# Designing a minibinder against a Nannocystis TonB C-terminal domain-containing protein

The target was a TonB C-terminal domain-containing protein from Nannocystis, possibly a single domain of it. The site combined largely hydrophobic strand residues with neighbouring loops and a charged stretch of helix.

Target sequence: MLARVLPTLALSLFACAAKLPSGISQLPLTVSVPQVTCPAVTNGAVHGTVVLDVQVGLGGRVELVHIDHDIGGGCGEIAAAALREAAFLPALDTDGHPVAHLFRYEYEFAAAK

The starting minibinder, 86 residues long: QRNKLPDGGSVEINPLMEGDEIYAAIKAENISKKQLDQIISQLKEFASKGNLKEIMKKNPSDPSPKDFESKEIKEDNGKYELVIKL

Predicted structure:
Amino acid sequence: MLARVLPTLALSLFACAAKLPSGISQLPLTVSVPQVTCPAVTNGAVHGTVVLDVQVGLGGRVELVHIDHDIGGGCGEIAAAALREAAFLPALDTDGHPVAHLFRYEYEFAAAK
Amino acid sequence: QRNKLPDGGSVEINPLMEGDEIYAAIKAENISKKQLDQIISQLKEFASKGNLKEIMKKNPSDPSPKDFESKEIKEDNGKYELVIKL
Repeated sequence: MLARVLPTLALSLFACAAKLPSGISQLPLTVSVPQVTCPAVTNGAVHGTVVLDVQVGLGGRVELVHIDHDIGGGCGEIAAAALREAAFLPALDTDGHPVAHLFRYEYEFAAAK
Repeated sequence: QRNKLPDGGSVEINPLMEGDEIYAAIKAENISKKQLDQIISQLKEFASKGNLKEIMKKNPSDPSPKDFESKEIKEDNGKYELVIKL
């Protein structure tokens, strides 16, 4: 007799908690990021979010910004400029001390008003 | 600003200014009280050592002075909502 065993494959995978990077107990937390517009998004010429690599230093300020995925229309540079004015809580190492950390940030533009 | 945590929790921090005083409105879901207290402590230290007021002056938020008193938010399945003075 063939017993049909239903695969329980899909259920546990939806509890996706991303693992912290090695040596990190807390990723940088956003405190204040300027909400700016990009004209090309507002007028519909481009869409989506800009993906950037952002390094947050010990003082919670952005030390480096690199555009990983631009959407065009000058929006990547606008997002980068906004992030250079941002404030974050620094990452914490496993001992709870602040550590400079590079992480991936997805920037979403404000609606025009 | 909403932050997704690796364990599936979230925390939103919105700094607010009224006059020369700075506050943070915090909403959190699916985090422990210990983790919330750590974030609050870190935020207070950041405000005291960092130039958060200077950053806020360059990027003013909408004023919302009505809820600046510290309102205790009952823990409800790991959900928190509070305003703290920094």

All structures and binding outcomes described here were computed, not measured.

In the starting model, binder Gln1 and Asn3 hydrogen-bonded to the target backbone at Val33 and Thr30. The binder's first helix laid Ile39, Leu43 and Phe46 across a target patch including Leu29, Val31, Ala87 and Leu89, while its Gln38 and Gln42 bonded to target Gln26. Each mutant was made from the incumbent, the best design so far, and its replacements were kept only if it surpassed that design.

1. With phenylalanine in place of Gln1, leucine in place of Gln38 and threonine in place of Gln42, the modelled interaction got weaker. Phe1 spread along the target strand but lost the backbone bond to Val33. The helix replacements gave up hydrogen bonds to target Gln26 and Pro90, leaving only packing. Lost polar contacts probably mattered, though no single replacement could be blamed.

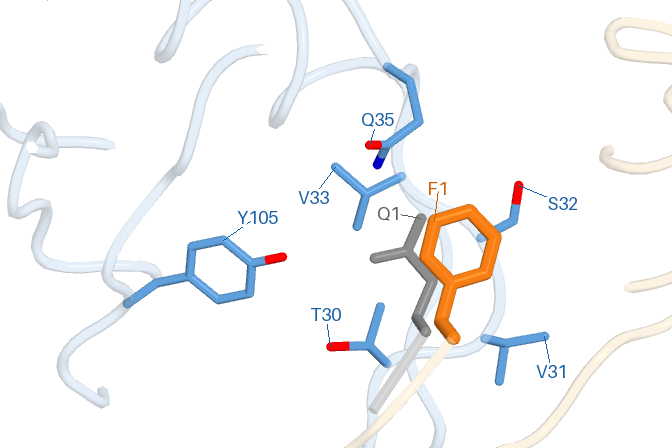
Phenylalanine in place of Gln1 beside target Thr30, Val33 and Gln35, with the old side chain gray, the new one orange and target residues blue. In every panel, a dashed line is a polar contact in that particular model; the discussion ignores those that don't recur across predictions.

2. Phenylalanine in place of Pro6 left the modelled interaction about the same. The loop proline had rested on target Leu20, and the larger ring reached Lys19 as well, without evident benefit.

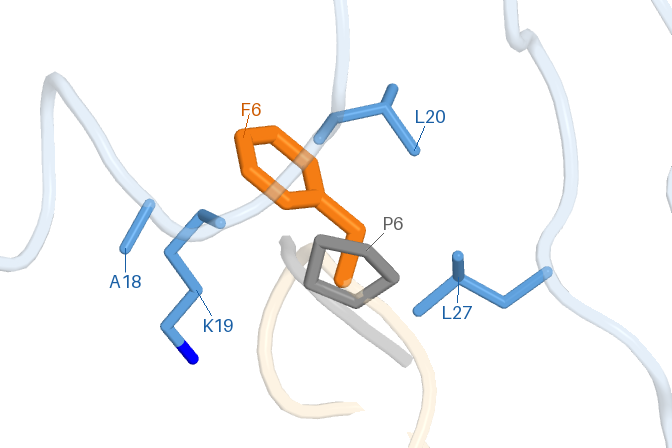
Phenylalanine in place of Pro6, with target Ala18, Lys19, Leu20 and Leu27.

3. Tyrosine in place of Ile13 made the modelled interaction much weaker. The isoleucine, on the binder's second strand, had only grazed target Thr30, Val31 and Leu89. The mutant could not be placed reliably, so a poor fit of the bulky, polar-tipped ring remained a guess.

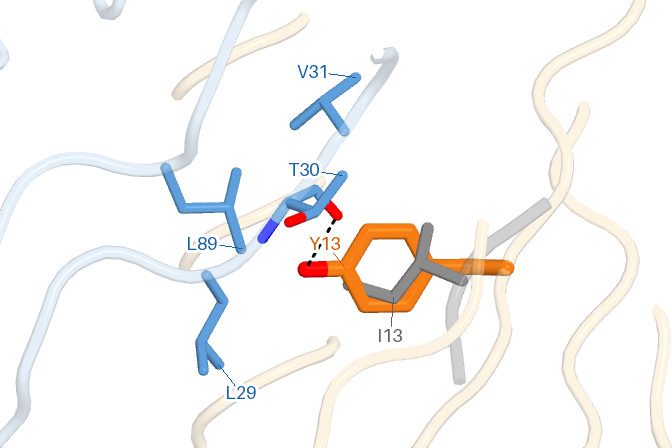
Tyrosine in place of Ile13, near target Leu29, Thr30, Val31 and Leu89.

4. With tyrosine in place of Val11 and asparagine in place of Gln38, the modelled interface deteriorated sharply. Strand position 11 still met target Leu29, but the shorter amide at 38 no longer bonded to target Gln26. The binder shifted: its Gln1 traded target Val33 for Tyr105 as a bonding partner, and its Gln42 lost the bond to target Pro90 and contact with Leu92. Accommodating the ring may have displaced these contacts.

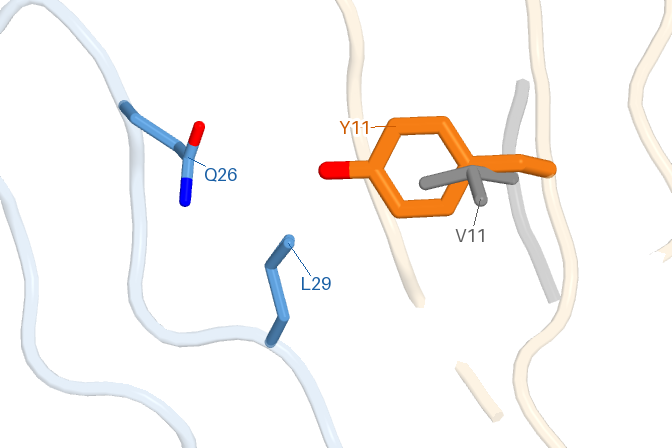
Tyrosine in place of Val11 near target Gln26 and Leu29, with the old binder superposed on the new pose.

5. Tyrosine in place of Gln1, histidine in place of Ile13 and phenylalanine in place of Gln38 greatly weakened the modelled interaction. No trustworthy arrangement of the complex emerged. A ring at position 13 was again a suspect, but hydrogen-bonding glutamines had been removed too.

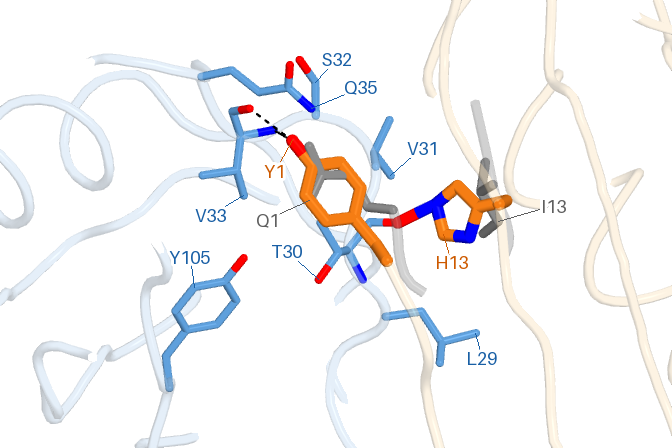
Tyrosine in place of Gln1 and histidine in place of Ile13, along target Leu29 to Val33.

6. Isoleucine in place of Asn59 gave a weaker modelled interaction. This loop position, previously without a steady partner, now leaned on target Pro34. However, binder Lys58 came close to target Arg61, and repulsion between the positive charges may have outweighed the added packing.

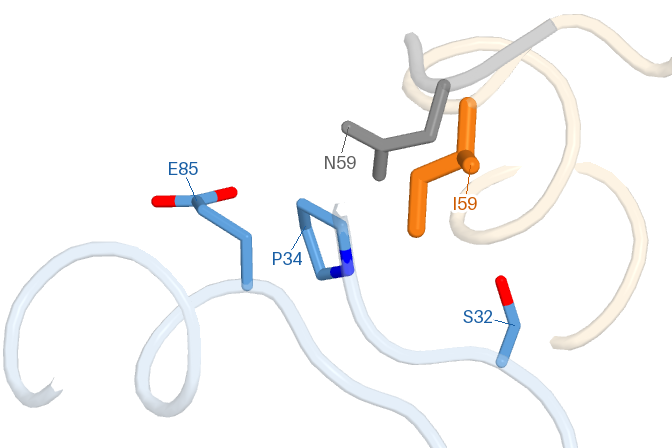
Isoleucine in place of Asn59, with target Ser32, Pro34 and Glu85.

7. With tyrosine in place of Asn51 and histidine in place of Asn59, the modelled interface improved, and this mutant became the incumbent. Neither asparagine had engaged the target steadily. Tyr51, on the second helix, lay against target Arg61 and Ala87 and bonded to the Ala86 backbone, while His59 touched target Pro34 and bonded to Glu85. As the binder shifted, its Lys58 formed a salt bridge with target Glu85. Both rings offered reach plus a polar group, but their contributions were not separated.

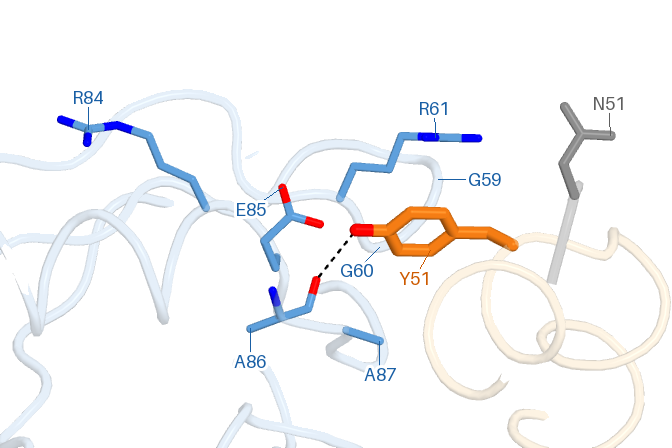
Tyrosine in place of Asn51, among target Arg61, Glu85, Ala86 and Ala87.

8. Threonine in place of Lys4, proline in place of Leu52 and aspartate in place of Glu81 weakened the modelled interaction. Positions 4 and 81 had no lasting target contact either way. Leu52 had covered target Val31, whereas proline merely brushed Arg61, and binder Leu43 and Phe46 also came off Val31. Proline, lacking a backbone NH, may have disturbed the second helix and this hydrophobic cluster.

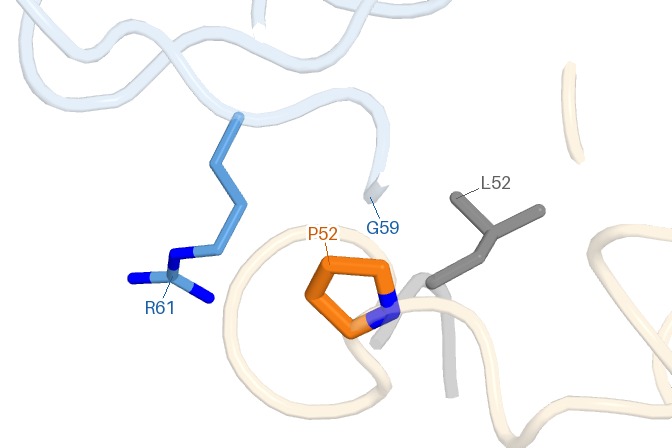
Proline in place of Leu52 near target Gly59 and Arg61, with the old binder overlaid on the new pose.

9. Glutamine in place of Ile55 made no appreciable difference to the modelled interface. This second-helix position exchanged packing against target Glu85 for hydrogen bonds to its backbone and to target Ser32, apparently an even trade. Isoleucine stayed.

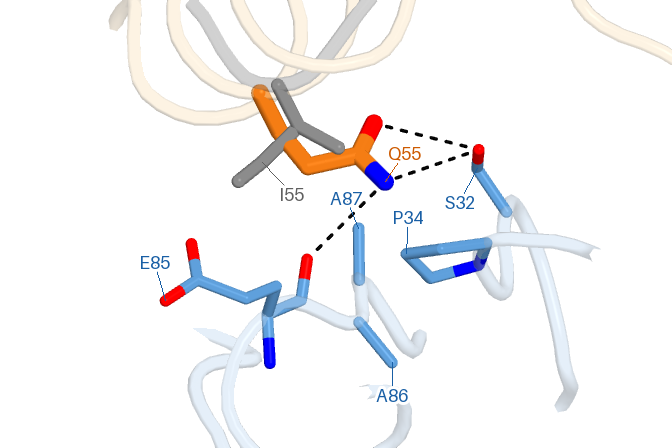
Glutamine in place of Ile55, with target Ser32, Pro34 and Glu85.

10. With aspartate in place of Lys27, tryptophan in place of Gln42 and phenylalanine in place of Leu43, the modelled interaction became far weaker. Trp42 covered target Gln26 and Leu89 through Leu92 but made none of glutamine's hydrogen bonds. Phe43 reached target Leu89 as well as Val31, while binder Phe46 lost target Ala87; position 27 stayed out of contact. Extra bulk on the first helix seemed a poor substitute for its original fit.

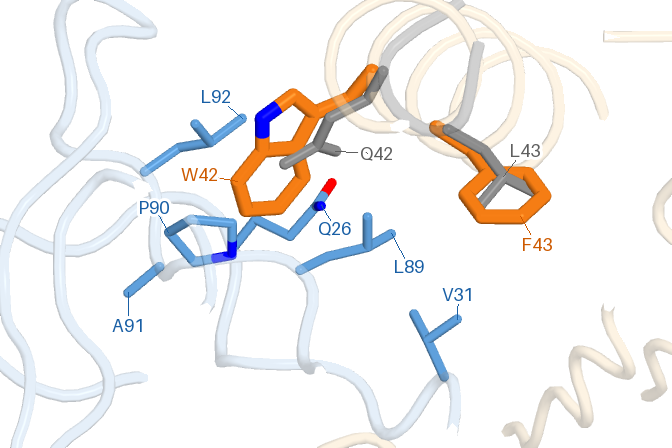
Tryptophan in place of Gln42 and phenylalanine in place of Leu43, with target Gln26, Val31, Leu89 and Pro90.

11. Alanine in place of Asn3 and aspartate in place of Phe46 caused the modelled interface to deteriorate. Ala3 lost the first strand's bond to the target Thr30 backbone. Phe46 had spanned target Val31, Gly60, Ala87 and Leu89, whereas the short, charged aspartate scarcely reached the surface, and the binder moved. Either loss could have been responsible.

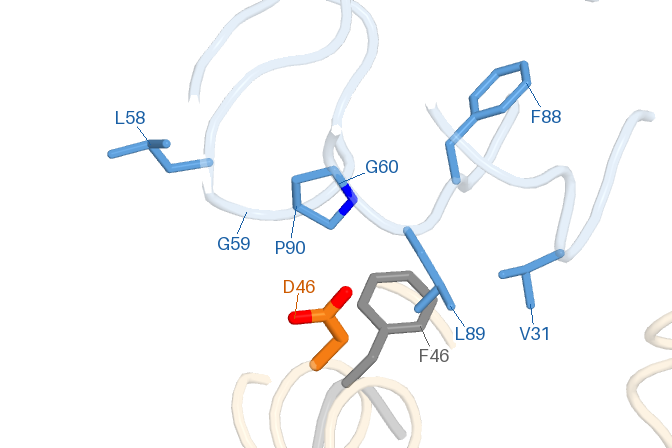
Aspartate in place of Phe46, near target Val31, Gly60, Phe88 and Leu89.

12. Glutamate in place of Pro63 strengthened the modelled interaction and was carried into the incumbent. Neither residue at this loop position made steady contact with the target. Binder Leu43 regained target Leu89, but the contacts offered no direct explanation.

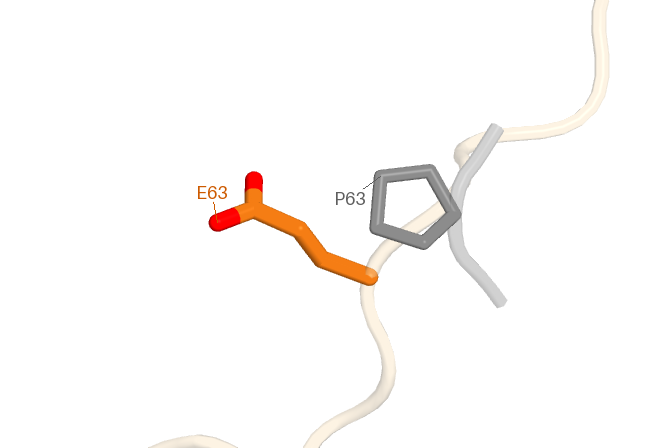
Glutamate in place of Pro63, with the old binder superposed on the new pose and no target residue near enough to draw.

13. With isoleucine in place of Pro15, the modelled interaction got weaker. This second-strand position still touched target Val31, but binder Ile13, Leu43 and Phe46 all lost it. The branched side chain perhaps crowded out its neighbours.

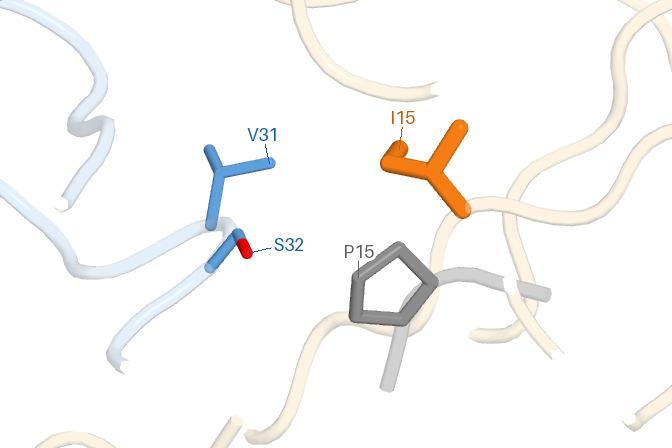
Isoleucine in place of Pro15, beside target Val31 and Ser32.

14. Phenylalanine in place of Val11, valine in place of Pro15 and tyrosine in place of Leu43 brought a severe deterioration of the modelled interface. Val15 kept target Val31, but Tyr43 left it for target Leu29 and a bond to the Thr30 backbone. Phe11 found no steady partner. The binder shifted and its Ile13 also lost Val31, suggesting that this core accommodated larger rings poorly.

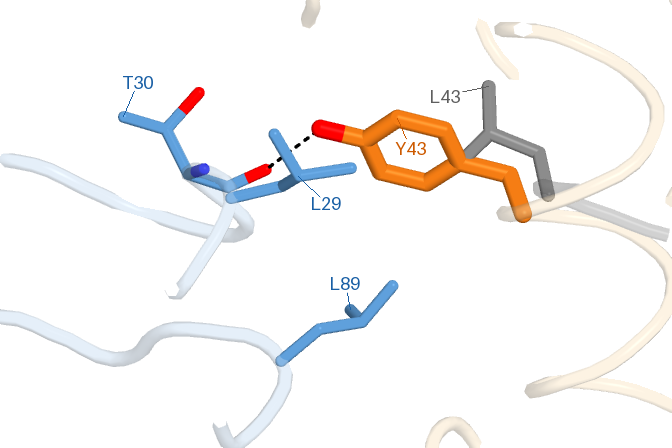
Tyrosine in place of Leu43 near target Leu29, Thr30 and Leu89, with the old binder overlaid on the new pose.

15. With lysine in place of Phe46, asparagine in place of Tyr51 and valine in place of Glu69, the modelled interface deteriorated. Lys46 bonded to the target backbone at Gly59 and Phe88 but no longer covered Val31 or Leu89. Asn51 lost the tyrosine's contacts, and a salt bridge from binder Glu54 to target Arg61 disappeared. Loop position 69 remained uninvolved, so the missing rings were the likelier cause.

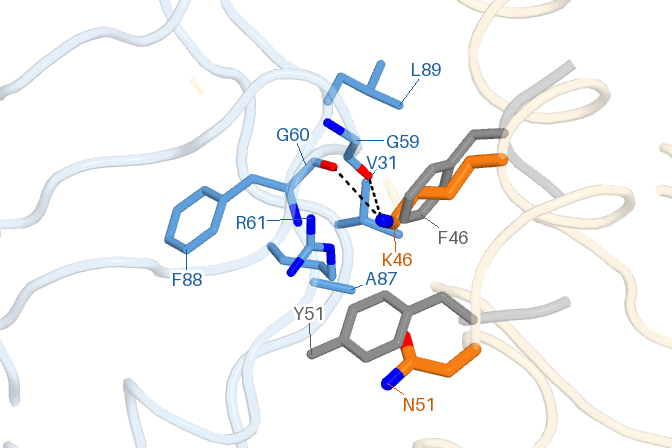
Lysine in place of Phe46 and asparagine in place of Tyr51, with target Gly59, Arg61, Ala87 and Phe88.

16. Glutamate in place of Asp62 left the modelled interaction essentially unchanged. The replacement preserved the charge at a loop position with no steady target partner, and it was not kept.

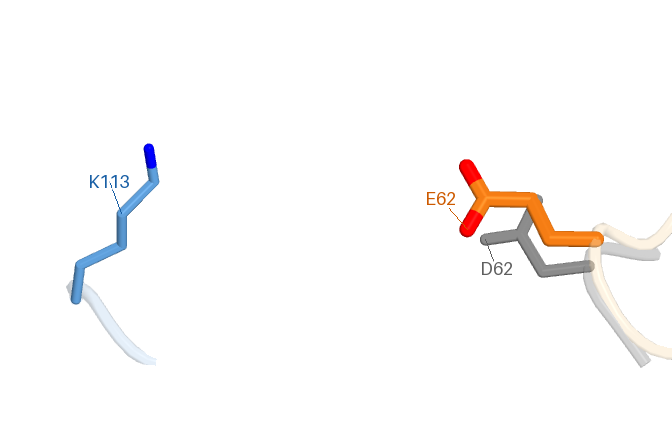
Glutamate in place of Asp62, with target Lys113.

17. Lysine in place of Gln1 and aspartate in place of Tyr51 produced a weaker modelled interaction. Lys1 kept target Thr30, adding Tyr105 and a bond to the Glu106 backbone. Asp51 hardly reached target Arg61 despite its complementary charge, and binder Glu54 again lost its salt bridge. The tyrosine's size and packing probably counted for more than charge here.

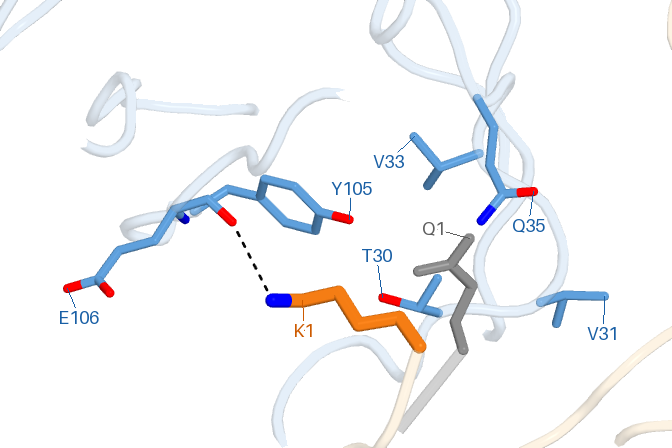
Lysine in place of Gln1, near target Thr30, Tyr105 and Glu106.

18. With valine in place of Gln1, serine in place of Asn3 and leucine in place of Pro6, the modelled interaction got stronger, giving a new incumbent. Val1 still rested on target Thr30, and Ser3 preserved the bond to its backbone. Position 6 moved from target Leu20 to Ile24, Ser25 and Leu27. Binder Leu5 and Val11 closed on target Leu29, and binder Gln42 recovered its bond to target Pro90. Broader hydrophobic packing plausibly helped, though the replacements were only tested together.

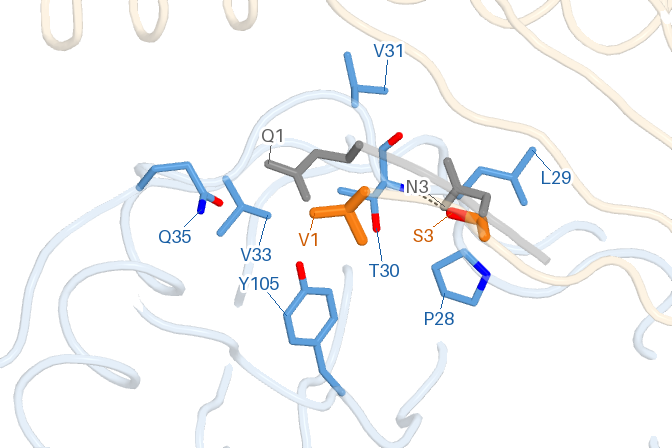
Serine in place of Asn3 and valine in place of Gln1, with target Leu29, Thr30, Val33 and Tyr105.

19. Methionine in place of Leu43 and proline in place of Leu52 made the modelled interface deteriorate. Met43 retained target Val31 and Leu89. Pro52 lost target Val31, and neighbouring binder Tyr51 let go of target Ala86 and Ala87, again pointing to a disturbed second helix.

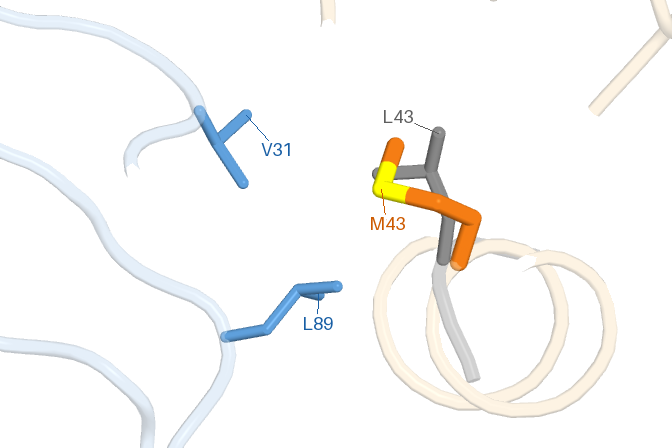
Methionine in place of Leu43, beside target Val31 and Leu89.

The best design overall was mutant 18, which differed from the start by Val1, Ser3, Leu6, Tyr51, His59 and Glu63. Its modelled interaction was far stronger than the starting design's, and its interface was predicted with confidence.

Final sequence: VRSKLLDGGSVEINPLMEGDEIYAAIKAENISKKQLDQIISQLKEFASKGYLKEIMKKHPSDESPKDFESKEIKEDNGKYELVIKL

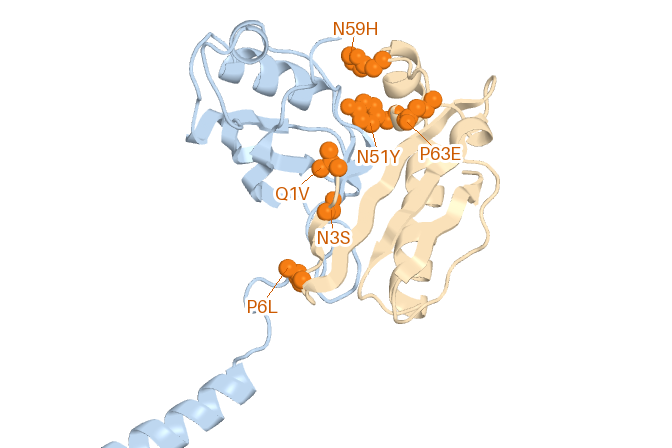
The whole final complex, with the target pale blue, the binder pale orange and side chains that differ from the start as orange spheres.

The predictions favored a closely fitted hydrophobic core over target Leu29, Val31 and Leu89: moderate side chains at binder Val11, Ile13, Pro15, Ile39, Leu43 and Leu52, with an aromatic ring at Phe46. Around it they favored residues that both packed and hydrogen-bonded, namely binder Gln42 toward target Gln26 and Pro90, serine or asparagine at binder position 3 toward target Thr30, and binder Tyr51 and His59 toward target Ala86 and Glu85. Binder Glu54 and Lys58 supplied opposite charges for target Arg61 and Glu85. Binder Leu6 extended the packing as part of a favored combination, while Glu63 helped for reasons that remained unclear.

The predictions disfavored mutants with rings at binder positions 11, 13 or 43, branched side chains at 15, proline at 52, or the loss of Gln42, Phe46 or Tyr51, although most of that evidence came from combined replacements. Added bulk was generally disfavored where it cost existing hydrogen bonds or loosened the cluster around target Val31.